Client: The target is an HTH luxR-type domain-containing protein from Enterobacteriaceae, and the site is a patch of helices with neighbouring loops.

The target sequence is: MRHRIFTKNNYIKIAFIHLLREIIPKTHACIVDIDSYTSLSEILDEIDGIELKANQYIYILKGINVHSKVLGPLATFGRDDNLIDIIHLLKTGEPIDWSDLKQHLIMMSELSVLSRQDKEVAWSVAQHSDVSSVAKLANVNNKTIYTRIAIIARKLNLRHLNEVRTFVASEINYS

The starting design, a 65-residue minibinder, is: MTAEELHEELKKARKEFEDAKDDPRLRAELKWIFSTALPGILKYYELSDDLRKEAEELLEYIKSN

Co-folded model of the target and the binder:
Amino acid sequence: MRHRIFTKNNYIKIAFIHLLREIIPKTHACIVDIDSYTSLSEILDEIDGIELKANQYIYILKGINVHSKVLGPLATFGRDDNLIDIIHLLKTGEPIDWSDLKQHLIMMSELSVLSRQDKEVAWSVAQHSDVSSVAKLANVNNKTIYTRIAIIARKLNLRHLNEVRTFVASEINYS
Amino acid sequence: MTAEELHEELKKARKEFEDAKDDPRLRAELKWIFSTALPGILKYYELSDDLRKEAEELLEYIKSN
């Protein structure tokens, strides 16, 4: 098969097959539809289970979920782009190397971008409903927890506590 | 994909598009997806006359709304 479309959405799959065969013929193109999966770990398992050929060009389709935001810097286009822009970005966008995508998925799903202390904070906020509980368990005040959350969010390309909580919970629950 | 499965997918697509009428971002998303996928279905799948007509009518509906 010249193309692989990694998506749980049948219409997205057919749409990209049609685009890549008839409208913008591109050999060896792969599309990864981030939002159709529940976590980065699920994407990694889906992709790691398939032997990939060297020289495949990887394009990332982002949506609105927190794992799309985490992978956002790698995205070629978004589900909310119009068709003309998607066609243009398929023609001109830089693909991602497969090994680079895999390493990034592992790094972000395992929170390896974070220090050990910040991993503990991230896990704690994903498991508890309020910052006061996290602060009590860590024996620090709430302000310290909010400061660490701001650093964590920035490293994960997320905006705030709730996005960090949602992202980390989705990775924990998948595993 | 069986003919029954495709019929149900077309019904789901129409309902999903109609349910998005008050969400302009989602409506735009569904419009490009369905307006690209439906020509693919019409080209790549062997369709009964009824299913071909159903898919063509849905495509025109998506394009017009």

Consultant: All structures and outcomes here are computed, with nothing measured in a lab. Each candidate is made from the working design, meaning the best so far, and compared with it.

Client: How does Ala13Trp fare against the starting design?

Consultant: It is predicted to fare far worse. Ala13, in the binder's first helix, rests against target Tyr11, and with tryptophan no reliable binding arrangement emerges. The large indole ring probably has no room there.

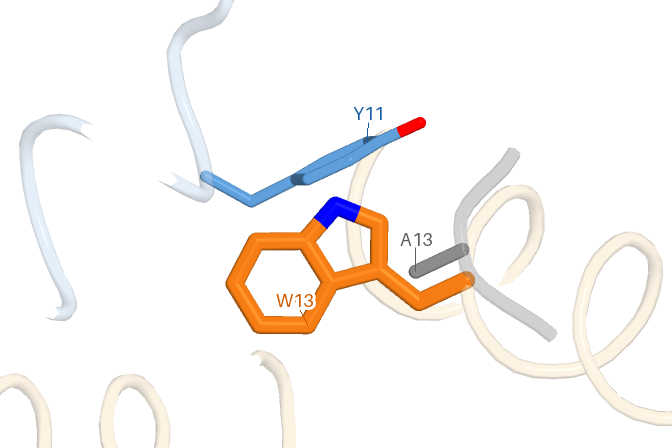
Ala13Trp beside target Tyr11, with the old side chain gray, the new one orange and the target blue. These views use one predicted model apiece and draw its polar contacts as dashes; the discussion ignores those that don't recur across predictions.

Client: Would you keep Glu29Gln + Tyr45Phe or drop it?

Consultant: Keep it; predicted binding improves, and it becomes the working design. In the binder's second helix, Glu29 forms a salt bridge with target Arg79; glutamine still lies against that arginine and hydrogen-bonds to target Asp80. Loop residue Tyr45 only grazes target Ile14, whereas phenylalanine packs against it. Removing a charge near an aspartate could help, as could a more hydrophobic ring, but their effects aren't separated.

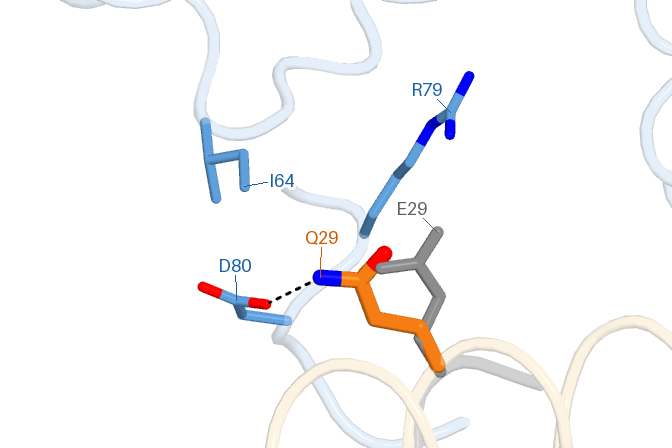
Glu29Gln with target Ile64, Arg79 and Asp80.

Client: Does Trp32Phe + Pro39Leu leave binding intact?

Consultant: No, it severely impairs predicted binding, leaving no trustworthy pose. Binder Trp32 nestles against target Phe16, Leu83 and Ile86 and hydrogen-bonds to the Arg79 backbone, while binder Pro39 meets target His18. Phenylalanine is smaller and cannot donate that bond, though the leucine may also contribute.

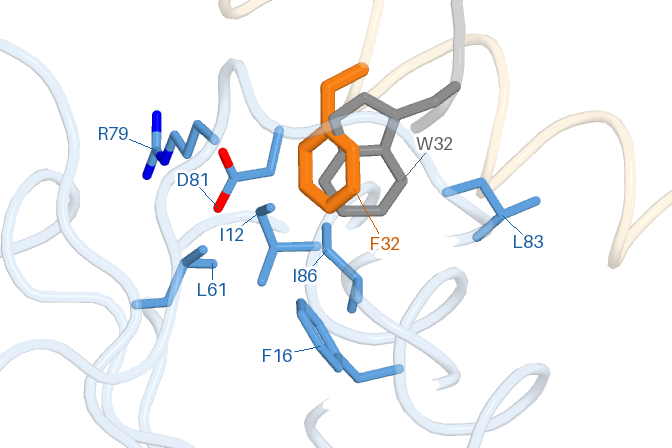
Trp32Phe among target residues including Phe16, Arg79, Leu83 and Ile86.

Client: With Ile33Tyr + Ala37Met, would the complex be more or less stable?

Consultant: Much less stable, by prediction. In the second helix, binder Ile33 touches target Tyr11 and Ile12, and binder Ala37 fits against target Tyr11, Ile14 and Ala15. The candidate finds no convincing placement, perhaps because either larger side chain pushes the helices apart.

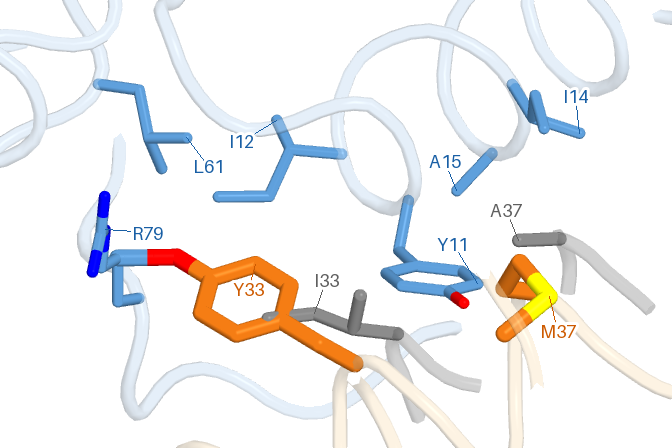
Ile33Tyr + Ala37Met with target residues including Tyr11, Ile12, Ile14 and Ala15.

Client: How does Arg25Met + Ala37Leu compare with the working design?

Consultant: It fares far worse in the prediction, with no dependable pose. Methionine cannot make the salt bridge that binder Arg25, in the second helix, forms with target Asp80. Leucine adds bulk at Ala37's close contact, so crowding is again plausible.

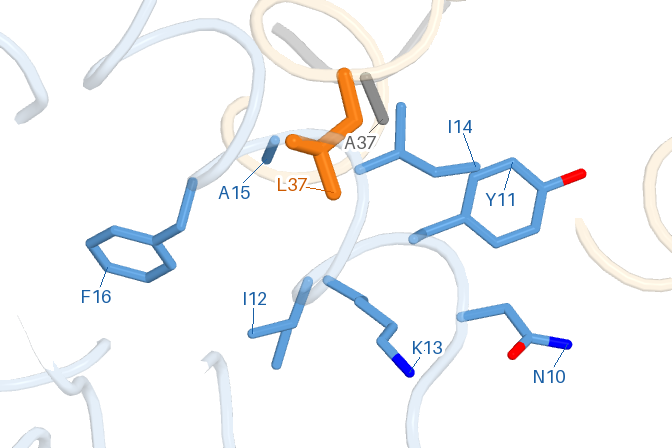
Ala37Leu laid onto the working design's pose, near target Tyr11, Ile14 and Ala15.

Client: Is Trp32Phe + Thr36Met one to keep or drop?

Consultant: Drop it; expected binding suffers badly, and the binder's position becomes uncertain. Binder Thr36 sits against target Ala15, a helical turn from Trp32. Methionine may be too long there, while phenylalanine again gives up the indole's surface and hydrogen bond.

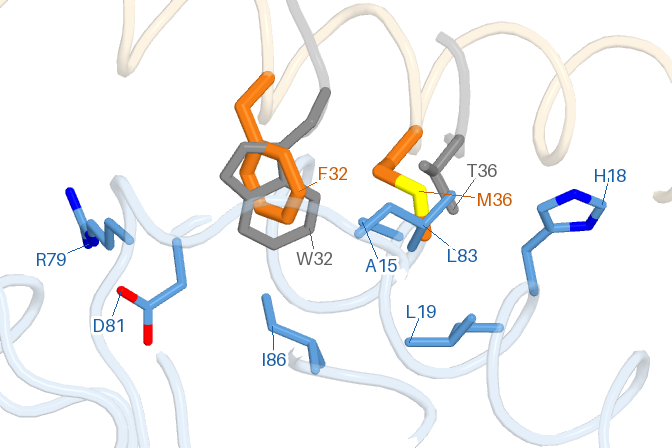
Trp32Phe + Thr36Met near target Ala15, Leu19, Arg79, Leu83 and Ile86.

Client: Does binding hold with Ile33Val + Lys43Met?

Consultant: No, predicted binding is impaired. Valine keeps Ile33's contacts with target Tyr11 and Ile12. Binder Lys43, late in the second helix, has a salt bridge to target Glu22, which methionine exchanges for contact with target His18. Binder Gln29 gains a hydrogen bond to target Arg79, but the lost charge pair or the smaller valine may outweigh it.

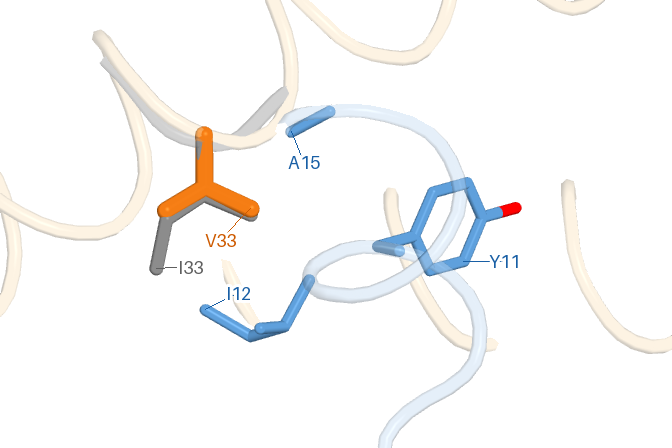
Ile33Val with target Tyr11, Ile12 and Ala15.

Client: Would Phe34Tyr + Ala37Lys make the complex more or less stable?

Consultant: Far less stable, as modelled, with no clear binding mode. Binder Phe34 and Ala37 both lean on target Tyr11, and lysine would bring length and charge into a snug nonpolar spot. Methionine, leucine and lysine at 37 all accompany large losses, suggesting a size limit, although each comes with another mutation.

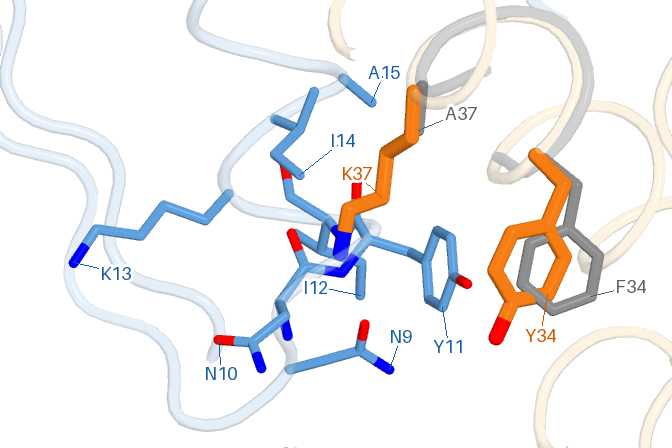
Phe34Tyr + Ala37Lys laid onto the working design's pose, near target Tyr11, Ile14 and Ala15.

Client: How does Glu9Pro + Phe34Ile fare?

Consultant: Far worse, by prediction. Proline preserves Glu9's packing and backbone hydrogen bond with target Tyr11, but isoleucine loses Phe34's contact with that ring. Binder Phe45 also leaves target Ile14, while binder Met1 settles against target Asn10. The missing aromatic contact could be responsible, or proline could strain the first helix.

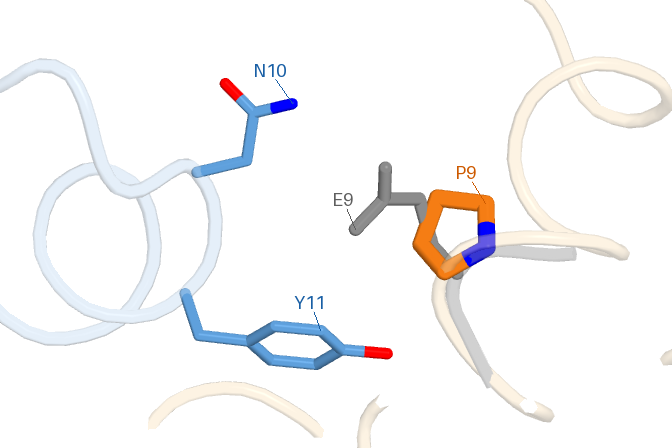
Glu9Pro with target Asn10 and Tyr11.

Client: Would you keep Tyr44Lys?

Consultant: Drop it; predicted binding suffers greatly. At the end of the second helix, Tyr44 hydrogen-bonds to target His18 and Glu22 and lies against His18 and Arg21. Lysine loses these contacts and puts a positive charge near Arg21, which probably repels it. Binder Ile41 and Phe45 also lose their packing against target Tyr11 and Ile14, respectively.

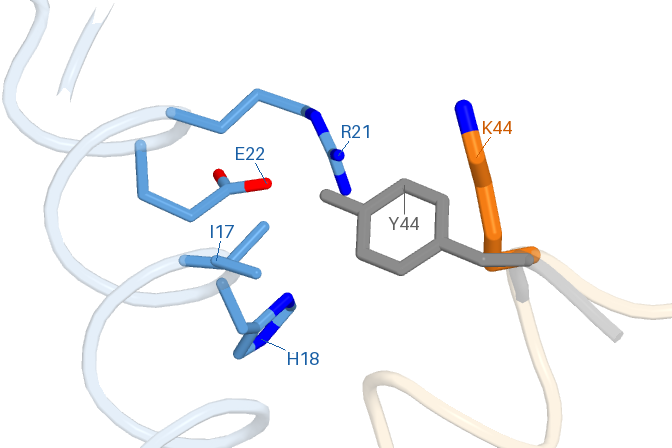
Tyr44Lys with target Ile17, His18, Arg21 and Glu22.

Client: Does Leu10Pro + Arg25Tyr leave binding intact?

Consultant: Yes, predicted binding is essentially untouched, and the working design stays as it is. Binder Leu10's backbone hydrogen bond to target Tyr11 fades to a glancing contact. Tyrosine gives up Arg25's salt bridge but packs against target Ile64 and Asp80. Binder Met1 also meets target Asn10, and binder Gln29 hydrogen-bonds to target Arg79, so gains may offset losses.

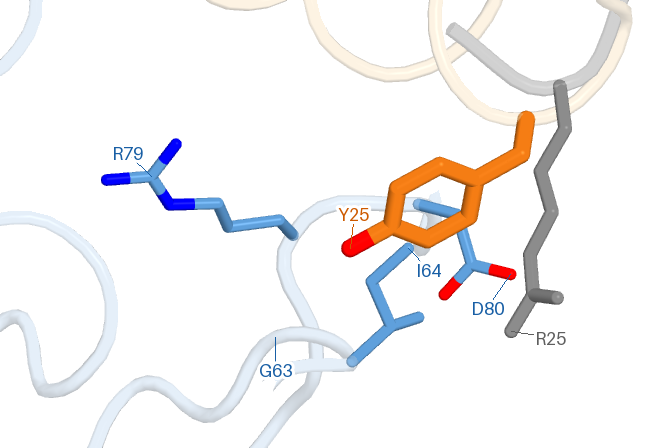
Arg25Tyr with target Gly63, Ile64, Arg79 and Asp80.

Client: If Arg25Lys + Thr36Trp went in, how stable would the complex be?

Consultant: Much less stable, with no reliable pose predicted. Lysine retains the positive charge that Arg25 offers target Asp80, so suspicion falls more on tryptophan crowding Thr36's place against target Ala15. The pairing leaves that unproven.

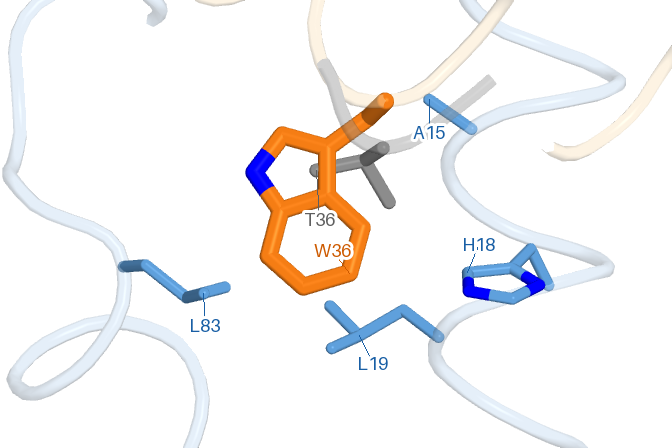
Thr36Trp with target Ala15, His18, Leu19 and Leu83.

Client: How does Ile33Leu fare on its own?

Consultant: It is predicted to fare far worse. Leucine still touches target Tyr11 and Ile12, but binder Ile41 loses its packing against Tyr11, as does binder Lys43 against target Glu22. Moving the side chain's branch may shift the helix, though the local contacts don't explain so large a loss.

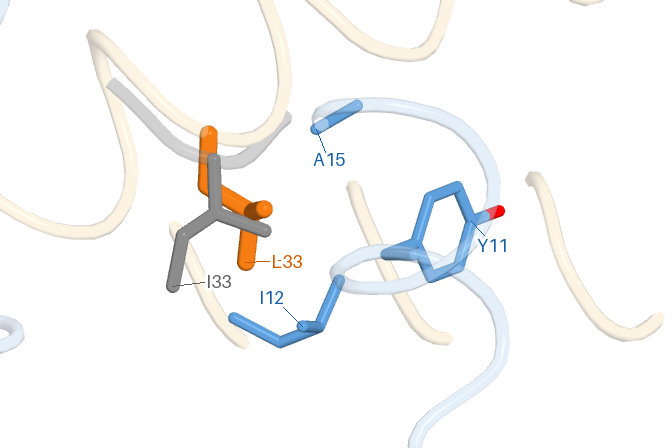
Ile33Leu with target Tyr11, Ile12 and Ala15.

Client: Keep or drop Gln29Leu + Thr36Met?

Consultant: Drop it; computed binding falls sharply, and no credible arrangement remains. Leucine cannot make Gln29's hydrogen bond to target Asp80, and methionine again enlarges the residue facing target Ala15. Crowding at 36 would fit all the candidates changed there, although none isolates it.

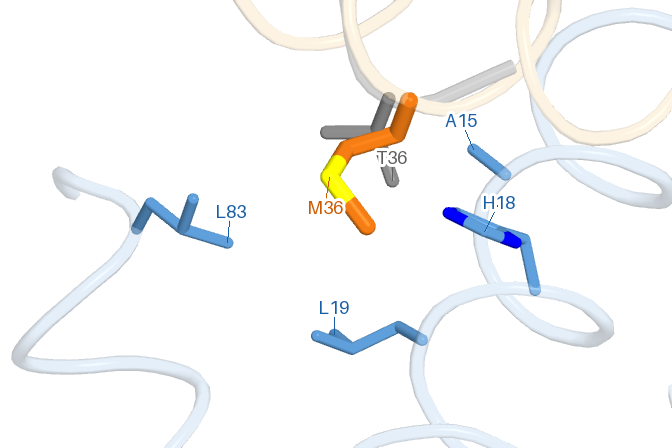
Thr36Met with target Ala15, His18, Leu19 and Leu83.

Client: Is binding preserved with Met1Leu + Arg25Val?

Consultant: No, it is predicted to weaken. The binder's terminal Met1 only brushes target Asn10, and leucine makes no lasting contact. Valine loses Arg25's salt bridge and scarcely reaches target Asp80, which seems the likelier cause. Unlike tyrosine, it offers no replacement packing.

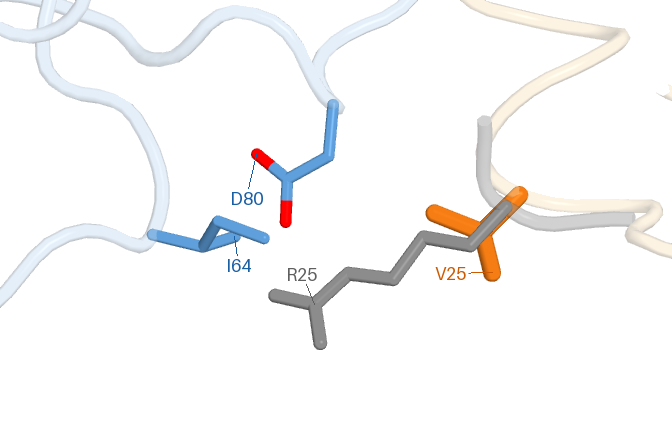
Arg25Val with target Ile64 and Asp80.

Client: Would Met1Thr make the complex more or less stable?

Consultant: About equally stable in the prediction, so it isn't carried forward. The faint contact with target Asn10 disappears, suggesting that it contributes little.

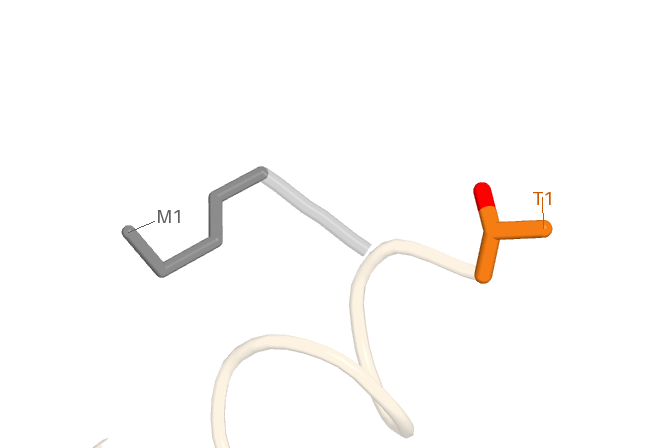
Met1Thr, with the old binder laid onto the new pose and no target residue close enough to draw.

Client: How does Pro39Glu + Leu47Ile fare?

Consultant: It is predicted to fare better and becomes the working design. Pro39 rests on target His18, which glutamate hardly touches, and neither residue at loop position 47 steadily contacts the target. Binder Ile41, Lys43 and Tyr44 lose packing against target Tyr11, Glu22 and His18, respectively. The contacts don't explain the gain; replacing a proline might give a more regular second helix.

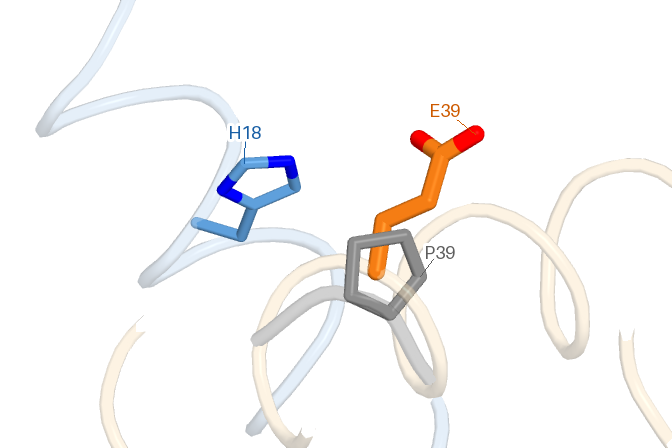
Pro39Glu beside target His18.

Client: Would you keep Ala13Gly or drop it?

Consultant: Keep it; predicted binding improves, making this the working design. Alanine presses on target Tyr11 while glycine only skims it, and binder Glu9 gains packing and a hydrogen bond with target Asn10. Glycine usually costs helix stability, but here it may let the first helix approach more closely, consistent with the loss from tryptophan.

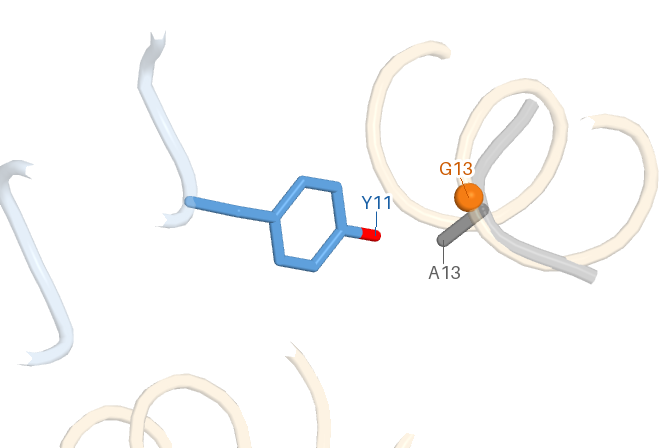
Ala13Gly beside target Tyr11.

Client: Does Gln29His leave binding intact?

Consultant: No, it greatly impairs predicted binding. Gln29 lies against target Arg79 and Asp80 and hydrogen-bonds to Asp80; histidine retains only the Arg79 contact. Binder Arg25 also stops packing against Asp80, and binder Trp32 loses its bond to the Arg79 backbone. The rigid ring probably cannot reproduce glutamine's geometry along this target loop.

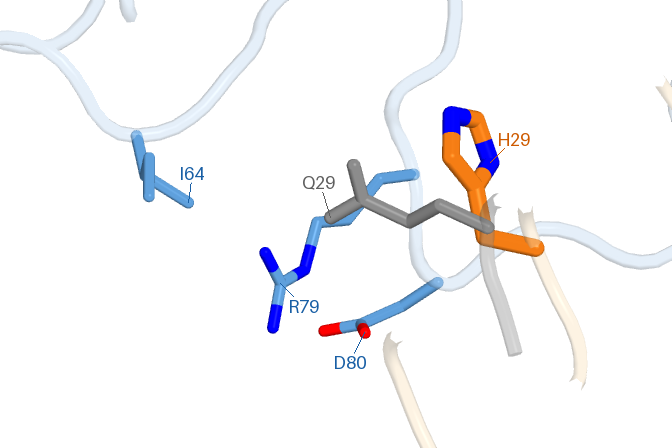
Gln29His with target Ile64, Arg79 and Asp80.

Client: Which design is best overall?

Consultant: The one carrying Ala13Gly + Glu29Gln + Pro39Glu + Tyr45Phe + Leu47Ile. It is predicted to bind far better than the start, with a confidently modelled interface.

Its sequence is: MTAEELHEELKKGRKEFEDAKDDPRLRAQLKWIFSTALEGILKYFEISDDLRKEAEELLEYIKSN

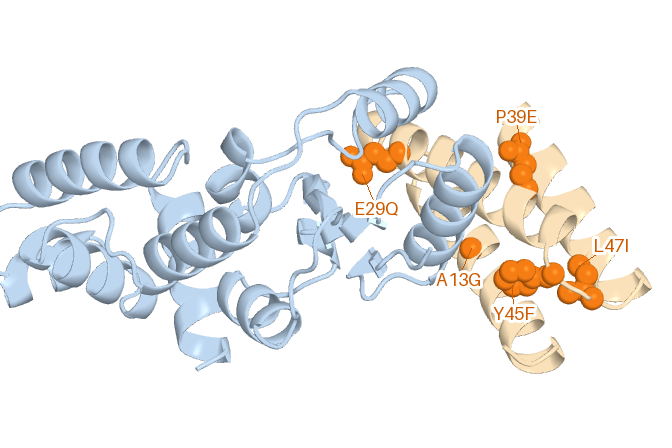
The whole final complex, with the target pale blue, the binder pale orange and side chains that differ from the start as orange spheres.

Client: What does this target want from a binder?

Consultant: The predictions favor a closely fitted, largely hydrophobic helix face. Binder Trp32 covers target Phe16, Leu83 and Ile86 and bonds to the Arg79 backbone. Binder Ile33 and an aromatic Phe34 meet target Tyr11, while binder Ile41 and Phe45 cover target Ile14. Small residues appear to suit the closest approaches: glycine at binder position 13 and, judging only from paired mutations, threonine at 36 and alanine at 37.

Around that core, they favor matched polar partners: binder Gln29 and Arg25 for target Asp80, binder Glu9 for target Asn10, and binder Lys43 and Tyr44 for target Glu22. Tyrosine may also serve at 25, and binder Glu39 and Ile47 are favored together for unclear reasons. They argue against bulk at binder positions 13, 36 and 37, a smaller ring at 32, leucine at 33, histidine at 29, and a positive charge at 44 beside target Arg21.